Q: The target is a translation elongation factor-like protein from Nitrospirota, with this sequence: MGDERIGSVIKFFDKNSVAAVKLEFGDLAVGDTIHIKGNDTDFKQKVEVMEFDHKPVEKASRGQFTGIKLSKPAKPFDLVFKVT

The starting minibinder is: SEEEDARDFERSLRRIRRKFRRNKRRLNRPELYQFYRFGAGRILVIYKDPGMIRLYEEFLELYMELRRRGRKRLASILQEVAIEFQDEVVEMVQ

Predicted structure:
Amino acid sequence: MGDERIGSVIKFFDKNSVAAVKLEFGDLAVGDTIHIKGNDTDFKQKVEVMEFDHKPVEKASRGQFTGIKLSKPAKPFDLVFKVT
Amino acid sequence: SEEEDARDFERSLRRIRRKFRRNKRRLNRPELYQFYRFGAGRILVIYKDPGMIRLYEEFLELYMELRRRGRKRLASILQEVAIEFQDEVVEMVQ
């Protein structure tokens, strides 16, 4: 089973290493593995920290924005896939 | 050709910048955007204005096309422009 595209990075906040991600096509939860792919970006990680409106959350649904703590920097337009 | 791709890119980028400047003027209406906060005073502005939403979709489509064609340098320039646009909007709405 390959990667399923679920959304894209809108903005990356360097100071706290959080990416604001728009979930255009799928859901996401803490514990999922994601693959972030862009022009200068290609890595996988487990989702360990998610946030919405200043608060930690356990999941986010298609159509929402969520903050995801990343292990490496990302840029706008980087694509986010859920590894299945 | 690479020269034709570069000219097409420059035209597309000028159109995108022009549309951004025009659409940005509507964001003096607070119902056309929403703030999300991400700790330490960091702000993401999310557009509700249909013109800005469509512009972002056009921007992403161009980025993806450039990547499909292997035009990494041009795609990187689009990412930098997107950062500039977001910074501009955040400054304007504060």

A: Every structure and outcome here is a computed prediction, not a laboratory measurement.

Q: Would F38->W + R42->W make the binder better?

A: Probably not; it looks worse in the prediction, so the starting design remains the parent. Binder F38, on strand 1, lies against target F13, A20, E51 and G67. Tryptophan keeps only E51 of these and moves to target N16 and V18. On strand 2, W42 keeps the arginine's contacts with target F13 and K15 and adds N16. The larger ring may not fit at 38, though either change could be responsible.

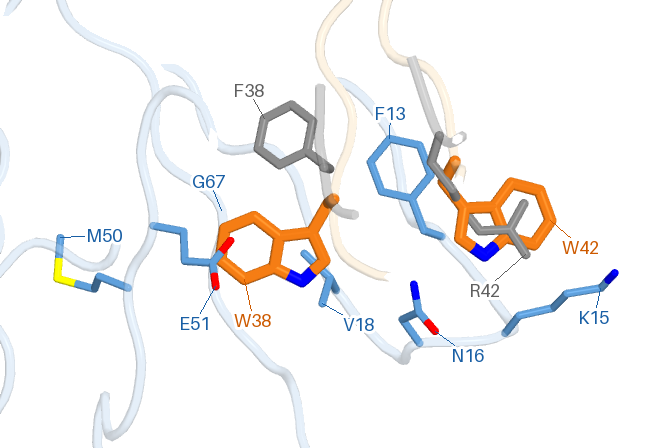
F38->W + R42->W near target F13, K15, N16, V18 and E51, with old side chains gray, new ones orange and target residues blue. Only one of the repeated predictions is pictured each time, with dashes for its possible hydrogen bonds; the text counts only contacts that most of the models share.

Q: Is the R37->S + Q79->L design a weaker or stronger partner for the target?

A: Much weaker, the prediction suggests. On strand 1, S37 still touches target H54 and adds hydrogen bonds to it. Binder Q79, on helix 3, hydrogen-bonds to target D78 and the backbone of P76. Leucine rests against target K75, P76 and F77, but its side chain cannot form those bonds, a plausible source of the loss.

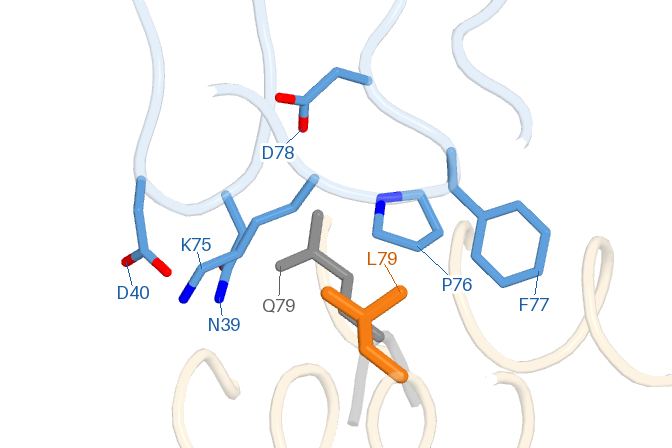
Q79->L beside target K75, P76, F77 and D78.

Q: What's the effect of F38->N on binding?

A: Negative, with a large predicted drop. The small, polar asparagine leaves the phenylalanine's site around target F13 and A20 and only grazes target H54. Covering that nonpolar patch seems important.

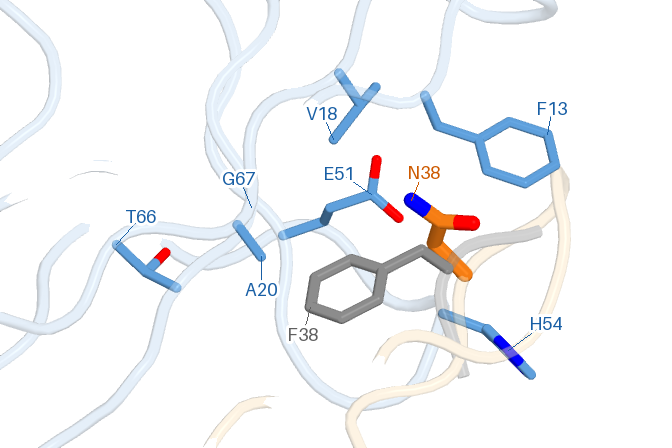
F38->N with target F13, A20, E51, H54 and G67.

Q: Is binding lower or higher after F38->S?

A: Far lower, as modelled. Serine keeps a contact with target F13 and makes a backbone hydrogen bond to H54, but gives up target A20, E51 and G67. A polar bond apparently cannot replace the buried ring.

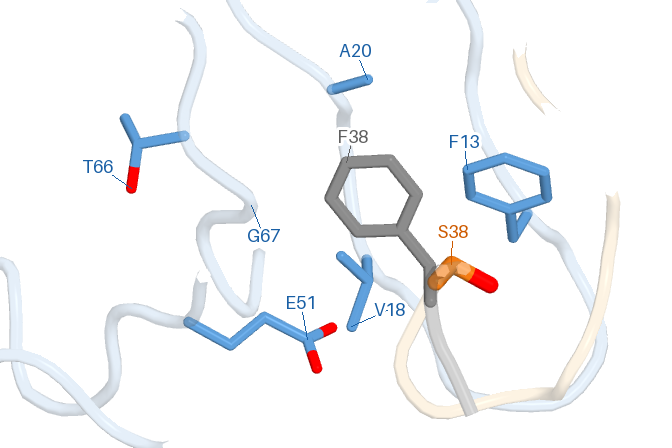
F38->S with target F13, A20, E51 and G67.

Q: Which better describes R37->P: a stronger binder than the parent, or a weaker one?

A: A weaker one, by prediction. Proline touches target H54 just as arginine does, so the contacts don't explain it. Proline lacks a backbone NH and restricts the chain's shape, which may suit this strand poorly.

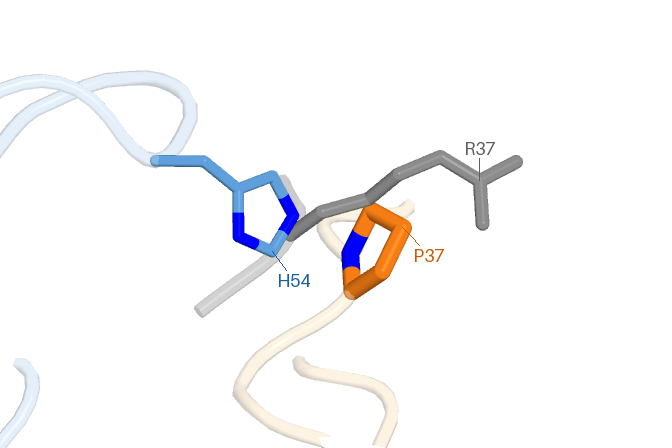
R37->P next to target H54.

Q: What's the binding verdict on K72->F + Q86->R?

A: Unfavorable: much weaker predicted binding. Both sit on helix 3. F72 keeps the lysine's contact and backbone hydrogen bond with target N39. R86 still touches target K11, but now sets a positive charge beside another, and binder I43 loses its backbone hydrogen bond to that lysine. Repulsion is a reasonable suspect, although the changes aren't separated.

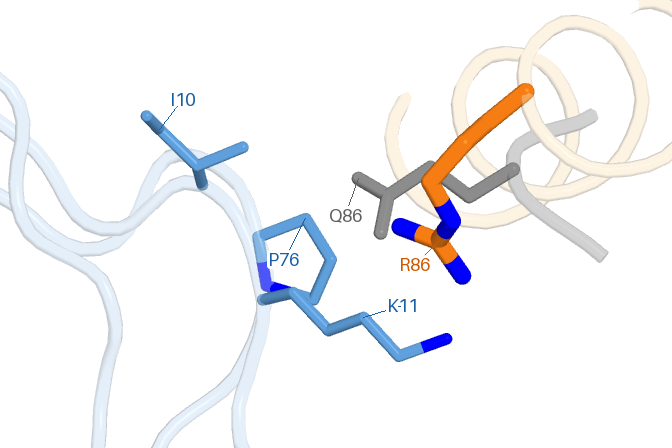
Q86->R near target I10, K11 and P76.

Q: Would R42->G + R67->V make the binder better?

A: Probably, yes; predicted binding improves, and this design becomes the parent. Both positions actually lose contact. R42 lies against target F13 and K15, whereas glycine only brushes F13. On helix 2, R67 touches target G38 and N39 and hydrogen-bonds to the G38 backbone, whereas valine hardly reaches N39. However, binder R37 gains backbone hydrogen bonds to target D53 and H54, and binder G39 to target E51. Shedding bulk may let strand 1 and the following loop settle closer.

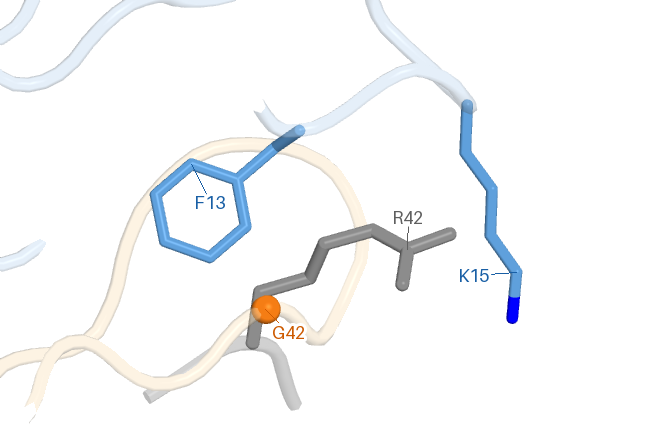
R42->G beside target F13 and K15.

Q: Is the R37->Y + I43->F design a weaker or stronger partner?

A: Weaker than the new parent, it appears from the prediction. Y37 keeps the backbone bonds to target D53 and H54, and F43, on strand 2, keeps its own to target K11. But binder G39 loses its bonds to target E51 and H54, so the added rings may displace the loop.

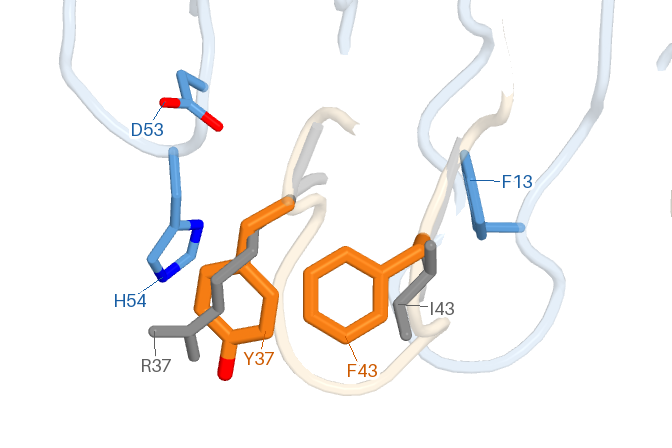
R37->Y + I43->F with target F13, D53 and H54.

Q: What's the effect of L44->F + K72->Y?

A: Negative, and the computed loss is large. Binder L44, on strand 2, nestles against target I10, K11 and A20. Phenylalanine trades K11 for target F13 and F65. Y72 keeps the backbone bond to target N39, but neither it nor binder Y63 now rests against that residue. New polar contacts from helix 3 seemingly don't compensate, and either change could be at fault.

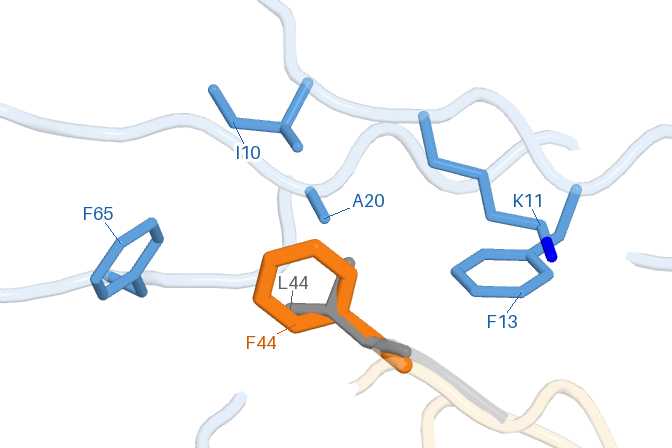
L44->F among target I10, K11, F13, A20 and F65.

Q: Is binding lower or higher after Y56->H?

A: Neither; it is predicted to be essentially the same, and the parent stays. On helix 2, histidine leans on target F77 as tyrosine does, so the smaller ring seems sufficient.

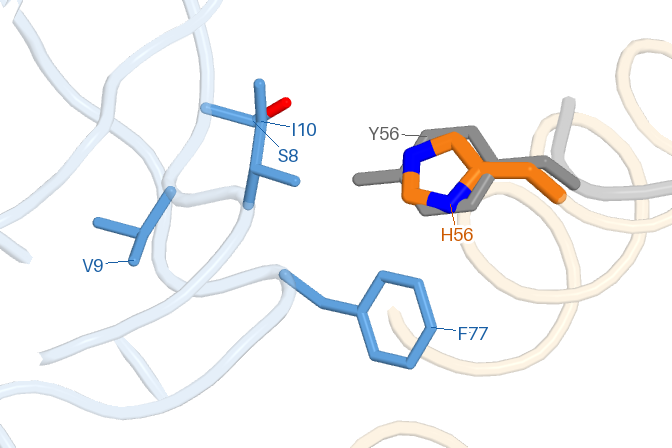
Y56->H near target S8, V9, I10 and F77.

Q: Is F35->K + Y56->R a stronger binder than the parent, or a weaker one?

A: Neither; it is expected to bind equivalently and isn't kept. Binder position 35, on strand 1, has no lasting target contact either way. R56 leaves target F77 for hydrogen bonds to target S8 and the V9 backbone, plus a salt bridge with E24. These polar gains may offset the lost ring contact.

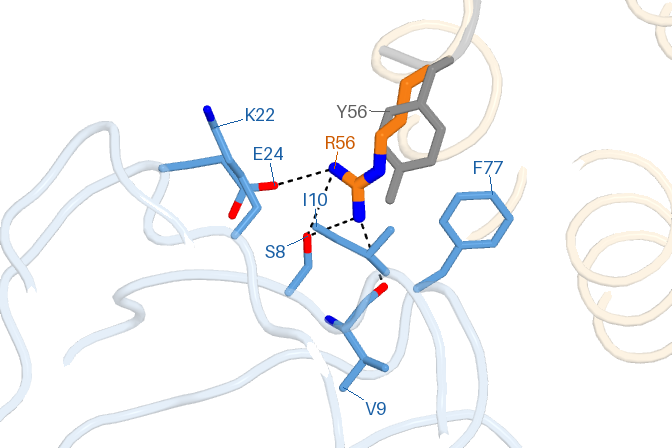
Y56->R with target S8, V9, E24 and F77.

Q: What's the verdict on Y36->A + L44->F?

A: Unfavorable: weaker modelled binding. On strand 1, A36 keeps the tyrosine's contacts with target F52 and D53. F44 keeps the leucine's partners and adds target F13 and F65, while binder Q86 loses its hold on target K11. Touching more residues need not mean fitting better.

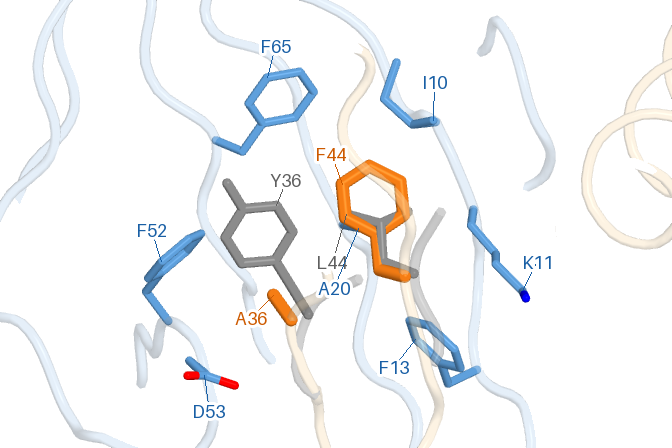
Y36->A + L44->F with target I10, K11, F13, F52, D53 and F65.

Q: Would L44->E + I46->L make the binder better?

A: Probably not; the prediction looks worse, and the binder shifts on the target. E44 loses the leucine's contacts with target I10, K11 and A20 and lands near target D53, another negative charge. L46, also on strand 2, moves from target F65 to I10, and binder Y36 loses target F52 and D53. A charge in a largely nonpolar site may drive the rearrangement.

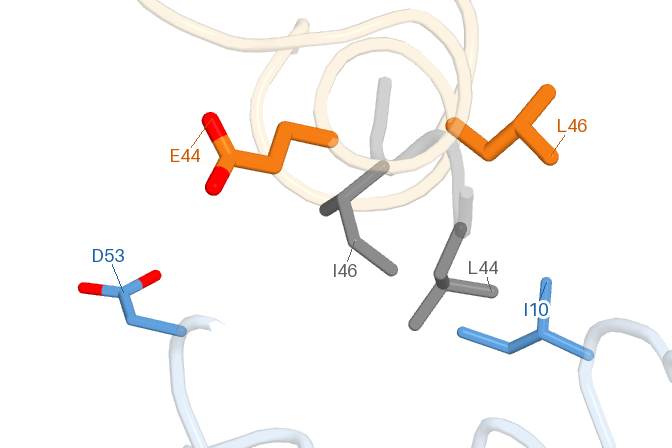
L44->E + I46->L near target I10 and D53, with the old binder laid onto the new pose.

Q: Is the design with Y36->A alone a weaker or stronger partner?

A: Stronger, the prediction suggests, and it becomes the parent. Alanine still touches target F52 and D53, while binder R37 gains a backbone-to-backbone hydrogen bond with D53. Binder F38 reaches target A20, and binder A40 reaches target K15. The smaller side chain probably lets the backbones approach. This also points to L44->F as the harmful half of Y36->A + L44->F.

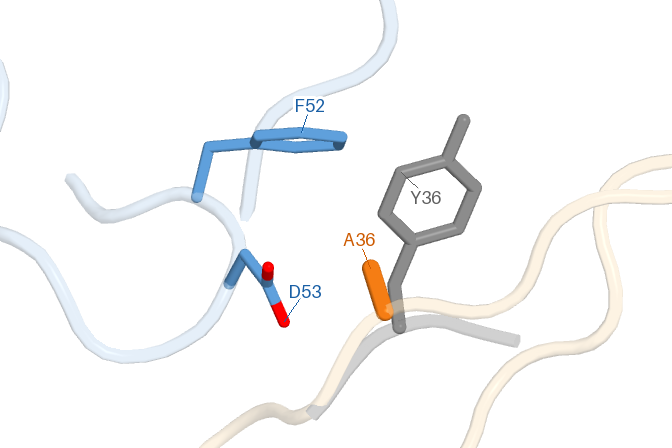
Y36->A beside target F52 and D53.

Q: What's the effect of F59->M + A82->W?

A: Positive, as computed, and both changes are carried forward. On helix 2, M59 keeps the phenylalanine's contact with target F77. On helix 3, W82 lies against target P76 and F77 as alanine does, and adds a hydrogen bond to the backbone of target I10. Binder Y56 and Y63 gain bonds to the target's V9 backbone and D78, respectively. Tryptophan's broad ring and NH donor may suit this site, but the credit belongs to the pair.

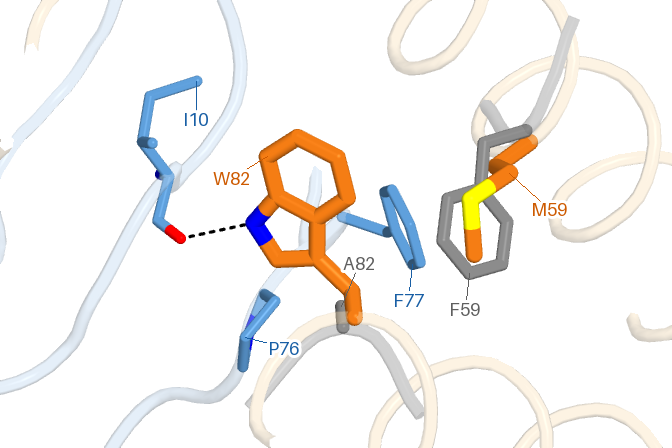
F59->M + A82->W with target I10, P76 and F77.

Q: Is binding lower or higher after E10->R + V67->M?

A: Neither; predicted binding is about the same, so the parent stays. Binder position 10, on helix 1, makes no consistent target contact with either charge. M67 adds target G38 to the valine's contact with N39, with no evident benefit.

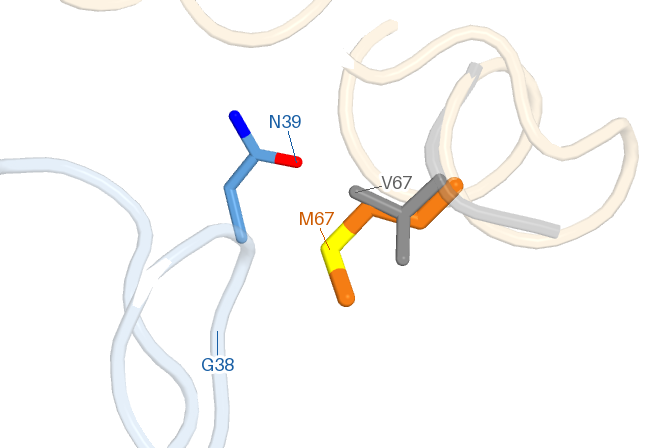
V67->M next to target G38 and N39.

Q: Which design is best overall?

A: The one carrying Y36->A + R42->G + F59->M + R67->V + A82->W. It is predicted to bind far better than the start, with a confidently modelled interface. Its sequence is: SEEEDARDFERSLRRIRRKFRRNKRRLNRPELYQFARFGAGGILVIYKDPGMIRLYEEMLELYMELVRRGRKRLASILQEVWIEFQDEVVEMVQ

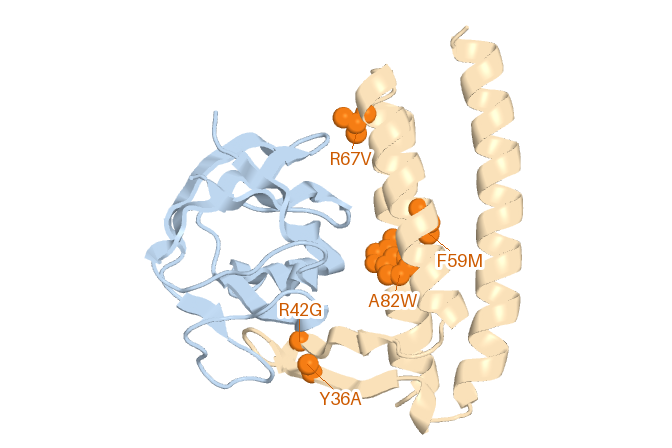
The whole final complex, with the target pale blue, the binder pale orange and side chains that differ from the start as orange spheres.

Q: What does this target want from a binder?

A: The predictions favor nonpolar side chains of matching size on the binder's strands: phenylalanine at 38 against target F13 and its neighbors, and leucine at 44 against target I10, K11 and A20. They also favor backbone hydrogen bonds to target E51, D53 and H54, which come with alanine at binder position 36 and with glycine at 42 paired with valine at 67.

On the helices, they favor covering target P76 and F77 with binder M59 and W82 together, and keeping the hydrogen-bonding Y63 and Q79 near target D78. Binder position 56 is more tolerant.

They disfavor small polar residues at binder position 38, proline at 37 and phenylalanine at 44. With less certainty, since these appear only in paired changes, they also argue against tryptophan at 38, a negative charge at 44, aromatic rings at 72, leucine at 79 and a positive charge at 86 beside target K11.